# Shaping a minibinder against an Mrr domain protein

Target sequence: MSFTFRHSAGFGKRIEYYIIGLMLKEGLDCYVPLVDDDGIDCVIRQDNGHFIEVQIKARSNDVKMGDAALFAALEHEKRENYFFVFYSERLQKKWIMSSEEFLKECVTNKAGKNSGKRSIWFNGCKTDENGEKKEYPKDKFNKYLADDFSRFKNIN

Starting binder, 63 residues: DKQDEMHEDMVDYLKSDILSAKIYKAKGLEPEPASEYDEDLFDEEQLAVIRALKAEFEAIANS

Co-folded model of the target and the binder:
């Protein structure tokens, strides 16, 4: 059921709770900020007592074909102890990246109102023998694919 | 480098749209819509290539 908020905002928050729920199921100590204005969807206390900040970005099953894991026009500058979780609902895939890894891998938008903002595109697309377009995770980002959140349990 | 890779990916995607449209037209079916993309991702030289491929798609879809 659609919420009374903007459709995109309602979807994003729902996925945030889903991802945080998965983190909780794995035994992570998660904390949600009361105010959502610093690019932090949750904070995780690690086994050594340090905290990391996590932002969750999601792409809906309903996005146009080809965009299953395109995350465009993000505002981000380097932050210590900070991670992204990128989730594709259609691909059922997650990528975990530190702030530094994201900045290394992202591209900068070149023109328009989003010039200077950062984008990353985790999926490719190709046509099969029947003419149907198929999305797939790009191999170059495979090291960031995550089946679980074990990376968040230990500091590096 | 990474920007060039993203442009190559978009080009490959548009080539997939074109191939899909050719196959659908050969079967007498309506092709799926071409992907939309944020032109802000690319510079004008890159966009010229993208726009040429989109025009090729449209010519096939409208044939």
């Amino acid at each position: 059921m659609s919420f009374t908020f903007r459709h995109s905002a309602g979807f994003g928050k729902r996925i945030e709770y889903y991802i945080i729920g998965l983190m909780l199921k794995e035994g992570l100590d998660c904390y949600v900020p009361l105010v959502d204005d610093d690019g932090i969807d949750c904070v995780i206390r690690q086994d050594n007592g340090h905290f990391i900040e996590v932002q969750i970005k999601a792409r809906s099953n309903d996005v146009k074909m080809g965009d299953a894991a395109l995350f465009a026009a993000l505002e981000h500058e380097k932050r210590e102890n900070y991670f992204f979780v990128f989730y594709s609902e259609r691909l059922q895939k997650k990528w975990i990246m530190s702030s530094e890894e994201f900045l290394k891998e992202c591209v900068t938008n070149k023109a328009g109102k989003n010039s200077g903002k950062r984008s990353i595109w985790f999926n490719g697309c190709k046509t099969d023998e029947n003419g149907e377009k198929k999305e797939y995770p790009k191999d170059k980002f495979n090291k960031y694919l995550a089946d679980d959140f074990s990376r968040f349990k230990n500091i590096n | 480098d990474k920007q060039d890779e993203m442009h190559e990916d978009m080009v490959d995607y548009l080539k997939s749209d074109i191939l899909s449209a050719k196959i659908y037209k050969a079967k007498g079916l309506e092709p799926e819509p071409a992907s939309e993309y944020d032109e802000d991702l690319f510079d004008e030289e890159q966009l010229a290539v993208i726009r040429a491929l989109k025009a090729e798609f449209e010519a096939i879809a409208n044939s």

The target is a restriction endonuclease type IV Mrr domain-containing protein, possibly just one domain of it. The site includes the target's K64 to L70, K104 to N114, S119 and W121, C125 to K133, and K138 and K140. The binder lays its first helix across this surface, and the loop that follows adds further contacts.

All structures and binding outcomes here are computed, and none is measured. Each mutant is built on and compared with the template, meaning the best design so far. Replacements are always in the binder.

## 1. S16→D

S16, in the binder's first helix, hydrogen-bonds through its backbone to target T127. Predicted binding after S16→D is weaker, so the starting design remains the template.

Aspartate keeps that bond and lies against target K126 and T127, while binder D9 loses its packing with target K138. Despite the neighboring lysine, no salt bridge appears. The likely cost is a charge partly shielded from water with nothing to compensate it.

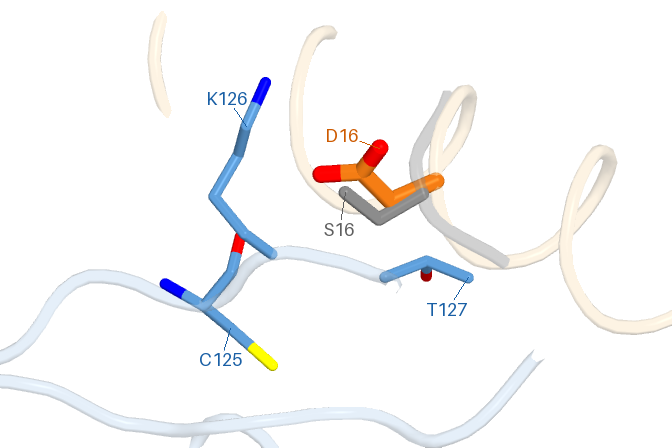
S16→D beside target C125, K126 and T127, with the old side chain gray, the new one orange and target residues blue. Each close-up shows one of several predicted models, with close polar atoms joined by dashes; the text counts only contacts that most of the models share.

## 2. L41→D

L41, in the binder's loop, only grazes target N109, K110 and S119. For the L41→D mutant, the modelled interface binds worse, and the replacement is dropped.

Aspartate gains a hydrogen bond to target N109, and contacts shift along the first helix, where binder M6 loses target I120. Leucine may help seat the loop in a way that a small charged group cannot.

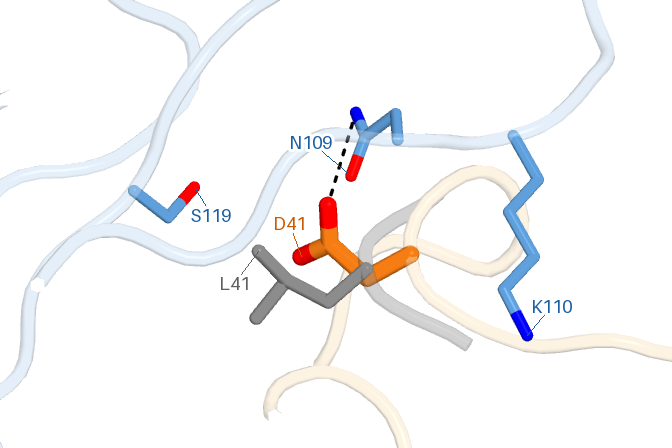
L41→D with target N109, K110 and S119.

## 3. D9→W

D9, in the first helix, rests against target K138 and forms a salt bridge with it. Predicted binding of the target after D9→W remains comparable, and the template keeps aspartate.

Tryptophan gives up the salt bridge but spreads over target W121, K138, K140 and F141. The added packing probably just offsets the lost charge pair.

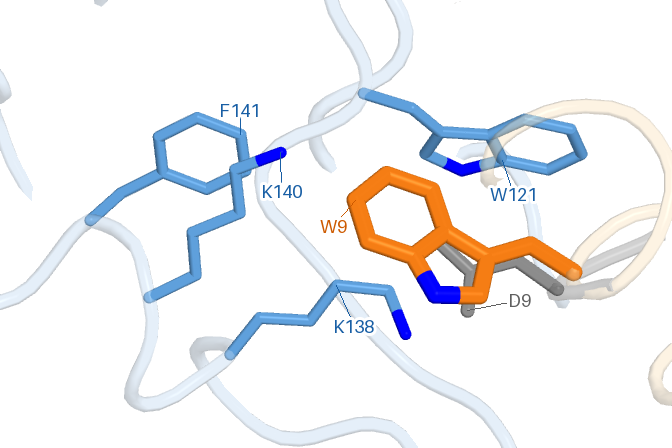
D9→W with target W121, K138, K140 and F141.

## 4. Y13→M

Y13, midway along the helix, sits against target G66, W121 and C125 and hydrogen-bonds to the backbone of target M65 and G66. With Y13→M, computed affinity increases, and this mutant becomes the template.

Methionine keeps the same packing partners without the hydrogen bonds. Elsewhere, binder D9 reaches target W121, binder S20 meets target T127, and binder K2 trades packing against target K104 for a salt bridge with target E105. A flexible, nonpolar side chain plausibly fits here better than a rigid ring, letting the helix settle.

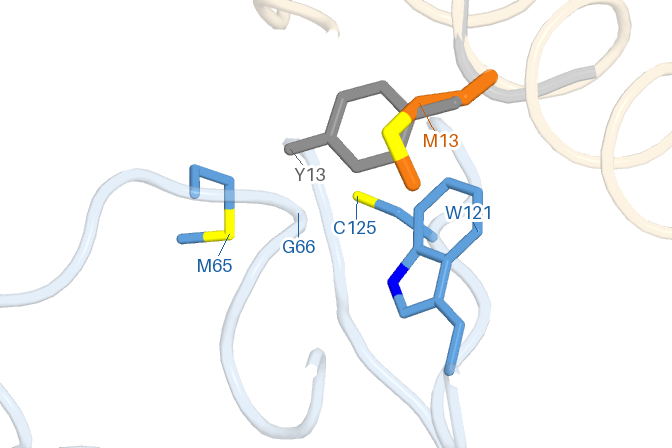
Y13→M with target M65, G66, W121 and C125.

## 5. M10→K

M10, one helical turn before position 13, leans on target W121. Predicted binding after M10→K is about the same, so methionine stays.

Lysine also touches W121, presumably because its hydrocarbon stem can stand in for methionine while its charged tip stays in water. The salt bridge from binder K2 to target E105 disappears at no evident cost.

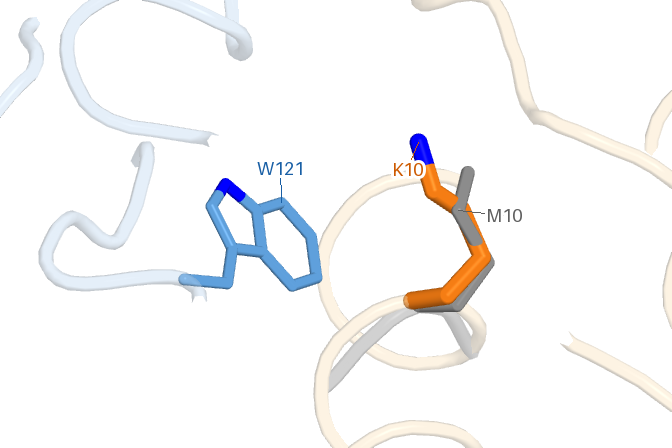
M10→K beside target W121.

## 6. Y24→A

Y24, late in the first helix, covers target G131. The Y24→A mutant is predicted to bind worse and is set aside.

Alanine makes no lasting contact with the target. Binder S20 also loses target T127, and salt bridges to target E105 and K140 vanish at the far end of the helix. Glycine leaves its backbone exposed, and a broad ring lying over it probably steadies the helix in a way a methyl group cannot.

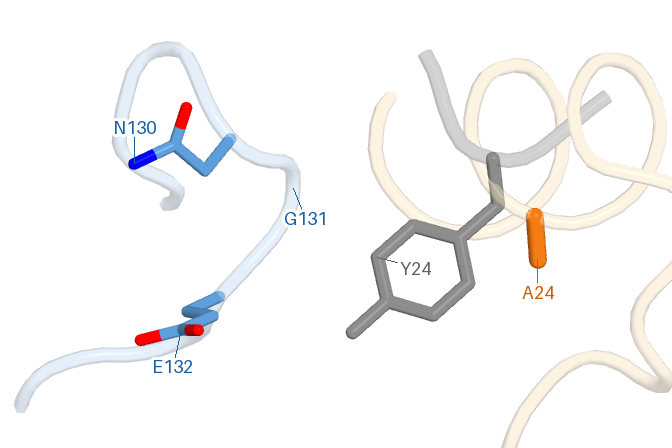
Y24→A with target N130, G131 and E132.

## 7. K2→P and M6→Y

Near the start of the helix, K2 forms a salt bridge with target E105, and M6 contacts target V107 and W121. Predicted binding after the two replacements improves, and both enter the template.

Proline rests against E105, and tyrosine keeps V107 and W121 as partners. Binder D40 loses its contact with target N114 and a backbone hydrogen bond to target A111. Proline is often comfortable in a helix's first turn, and an aromatic ring may cover the nonpolar patch more fully. Since the replacements arrive together, neither can take the credit alone.

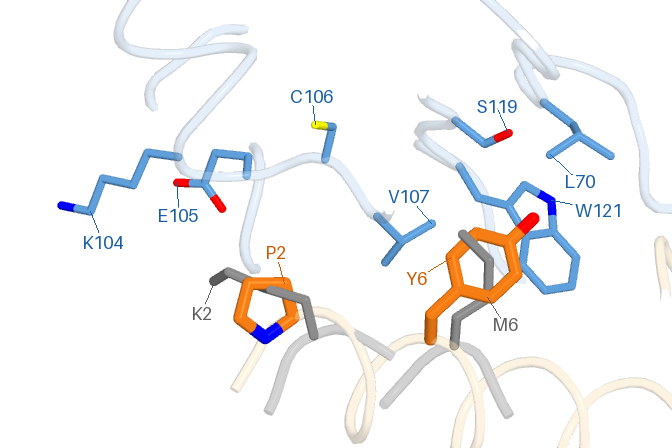
K2→P and M6→Y with target L70, K104, E105, C106, V107, S119 and W121.

## 8. L19→K

L19, in the first helix, lies against target T127. With L19→K, predicted affinity roughly matches that of the template, which retains leucine.

Lysine keeps the contact and adds a hydrogen bond to the T127 backbone. Binder I23 reaches target N130, but the binder's loop loses some contact with target K64 and K110. The gains and losses may cancel, and an exposed hydrogen bond often adds little because water competes for it.

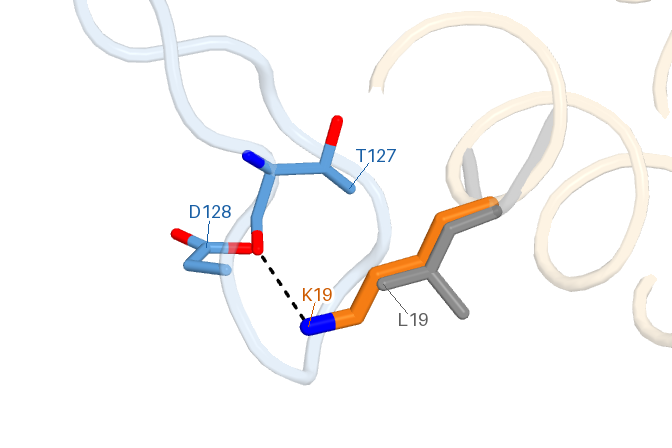
L19→K with target T127 and D128.

## 9. S16→V

In the current template, S16 hydrogen-bonds to target T127 through both its backbone and its hydroxyl. Predicted binding after S16→V is stronger, and valine is carried forward.

Valine preserves the backbone bond and nestles against target C125 and K126. Binder I23 gains target N130, while binder S20 loses T127. Taken with the aspartate mutant, this suggests that the spot favors a compact nonpolar group over a polar or charged one.

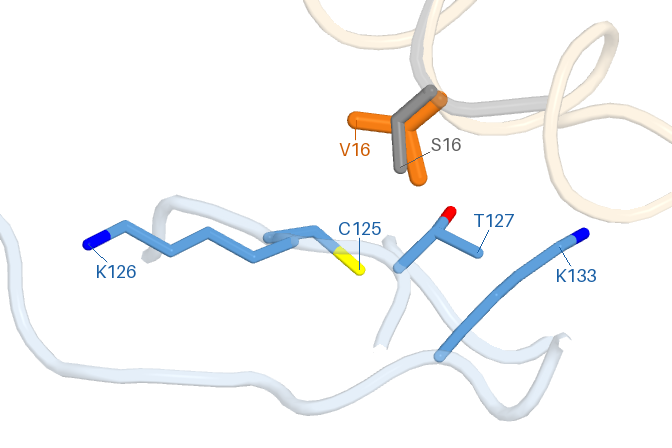
S16→V with target C125, K126, T127 and K133.

## 10. Y6→Q

Y6 now spans target L70, V107 and W121. For the Y6→Q mutant, the computed interface binds worse, so tyrosine stays.

Glutamine still touches V107 and hydrogen-bonds to target S119, but it lets go of L70 and W121. Binder D40 gains contacts with target G112 and N114, and binder I23 loses target N130. The new polar bonds apparently cannot repay the loss of hydrophobic cover.

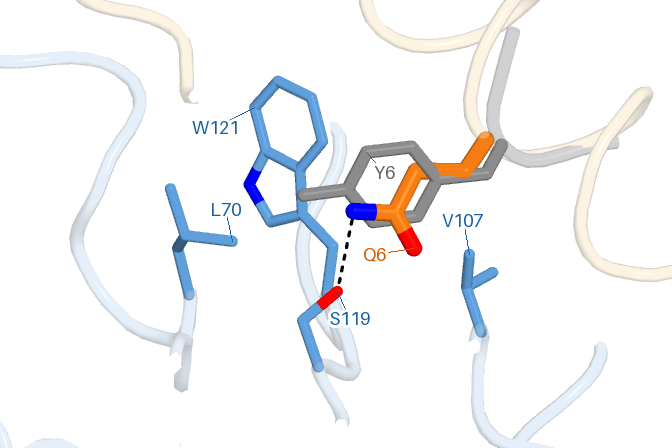
Y6→Q with target L70, V107, S119 and W121.

## 11. M10→K and P33→K

M10 contacts target W121. P33, in the loop, rests against target K64 and hydrogen-bonds through its backbone to target K133. Predicted binding after these replacements deteriorates sharply, and neither is kept.

The mutant cannot be placed on the target with confidence, so there are no new contacts to interpret. M10→K was tolerated in an earlier template, which casts suspicion on P33→K: it frees a constrained backbone and puts positive charge near target lysines. That replacement is not tested alone, however, and the combination may be responsible.

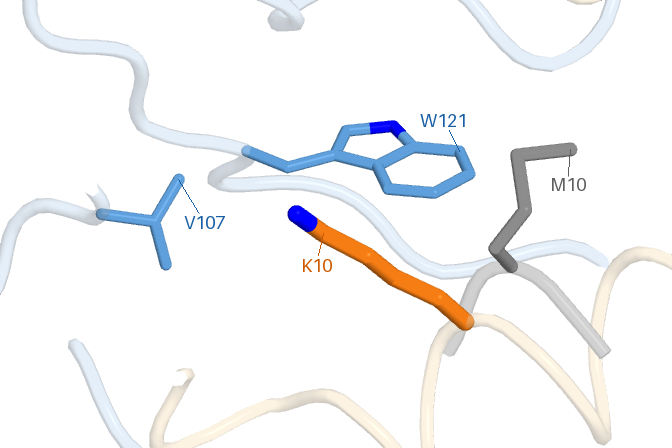
M10→K with target V107 and W121, the mutant laid onto the template's pose.

## 12. E36→K

E36, in the loop, forms a salt bridge with target K64. With E36→K, modelled affinity is about level with the template's, and glutamate stays.

Lysine only brushes K64. Binder P33 loses its bond to target K133, and binder D40 its contact with target N109. That a charge reversal costs so little suggests an exposed, dispensable salt bridge, with room for the lysine to turn toward water.

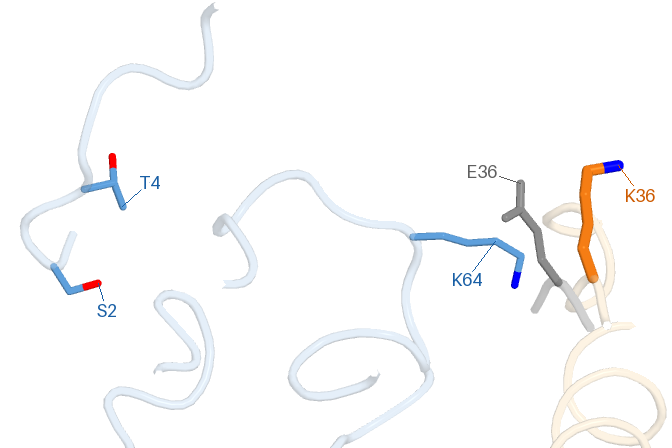
E36→K with target S2, T4 and K64.

## 13. Y6→F and S35→P

Y6 covers target L70, V107 and W121, while S35, in the loop, hydrogen-bonds to target D67. Predicted binding after the pair of replacements is weaker, and the template is unchanged.

Phenylalanine keeps the tyrosine's partners and adds target S119. Proline loses the bond to D67 and makes only glancing contact with target K64, and binder P33 loses its bond to target K133. A distorted loop is a plausible cause, though a cost from removing the tyrosine hydroxyl cannot be excluded.

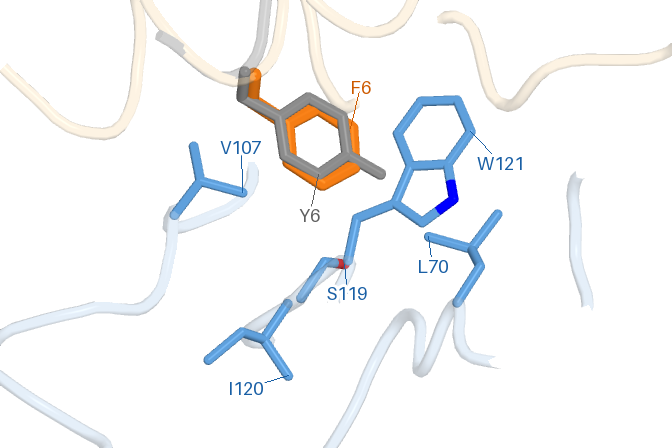
Y6→F with target L70, V107, S119, I120 and W121.

## 14. A34→E

A34, in the loop, has only marginal contact with target K64. The A34→E mutant is predicted to bind much like the template and is not adopted.

Glutamate stays just as marginal and forms no salt bridge, while binder I23 loses target N130. The side chain probably points into solvent, where an opposite charge near K64 achieves little.

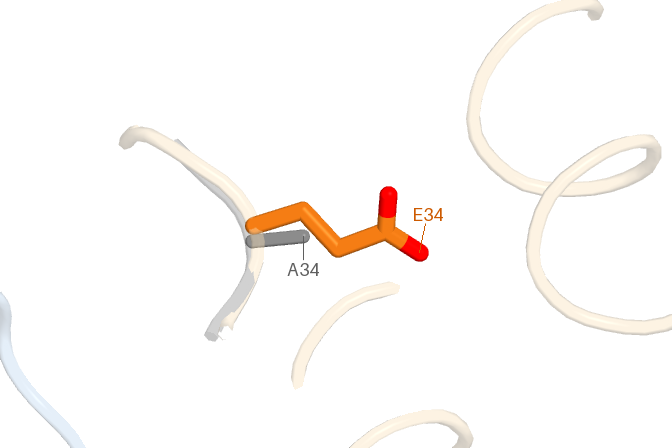
A34→E, with no target residue close enough to be drawn.

## 15. D9→Y and M10→W

D9 lies against target W121 and K138 and pairs with the charge of K138, while M10 also contacts W121. Computed binding after these replacements deteriorates greatly, and both are discarded.

Tyrosine keeps the packing but loses the salt bridge, and tryptophan scarcely reaches W121. Position 9 accepted a large ring earlier, so the difficulty may lie with bulk at position 10 or with adjacent rings crowding each other. This mutant cannot distinguish those explanations.

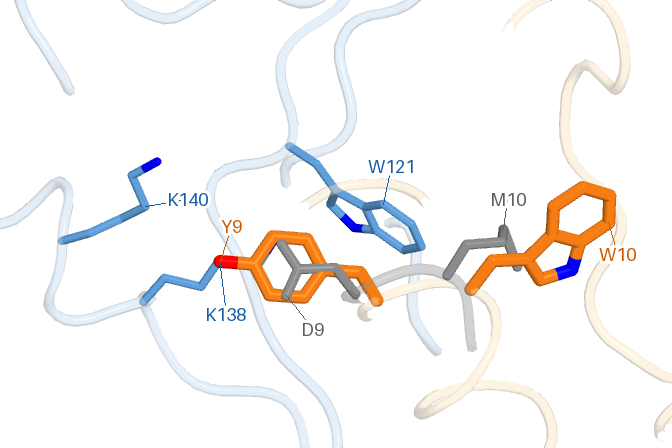
D9→Y and M10→W with target W121, K138 and K140.

## 16. D9→E

D9 has the same contacts as before, touching target W121 and forming a salt bridge with target K138. With D9→E, predicted affinity decreases, and aspartate stays.

Glutamate forms salt bridges with target K138 and K140 but leaves W121, and binder D40 loses its backbone bond to target K110. Tryptophan, which reached W121 without any charge, was tolerated here. Close packing may therefore matter more than additional exposed charge pairs.

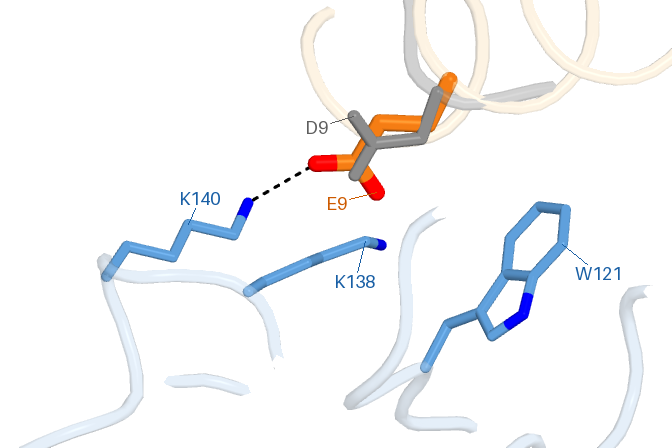
D9→E with target W121, K138 and K140.

## What the predictions favor

The best design is the template established by mutant 9, carrying K2→P, M6→Y, Y13→M and S16→V. It is predicted to bind far better than the starting design, with a confidently modelled interface.

Final binder: DPQDEYHEDMVDMLKVDILSAKIYKAKGLEPEPASEYDEDLFDEEQLAVIRALKAEFEAIANS

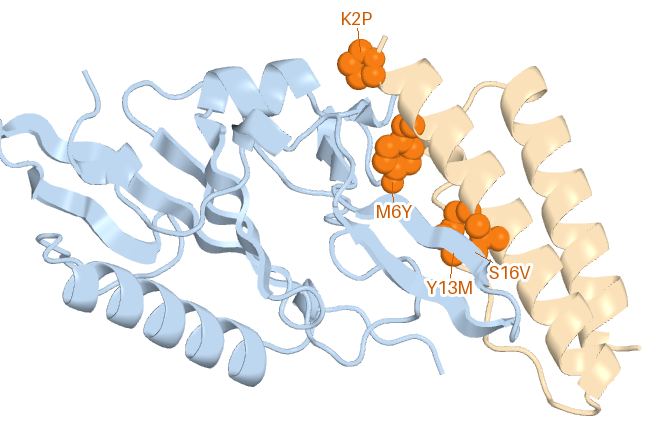
The final complex, with the target pale blue, the binder pale orange and side chains that differ from the start as orange spheres.

The predictions favor a largely nonpolar stripe along the binder's first helix, centered on target W121. They prefer tyrosine at binder position 6 to cover target L70, V107 and W121, flexible methionine at 13 against target G66, W121 and C125, and compact valine at 16 against target C125 and K126. A broad side chain at 24 should cover target G131. Position 9 accepts aspartate or tryptophan, while 10 and 19 each accept a long side chain, nonpolar or lysine. Proline at 2 is supported only together with tyrosine at 6.

In the binder's loop, the predictions favor keeping L41 and, more tentatively, P33 and S35, whereas positions 34 and 36 tolerate changes of charge. They argue against aspartate at 16 or 41, glutamine at 6, glutamate at 9, alanine at 24, paired aromatics at 9 and 10, and paired lysines at 10 and 33. Above all, avoid giving up close nonpolar packing merely to add a hydrogen bond or salt bridge.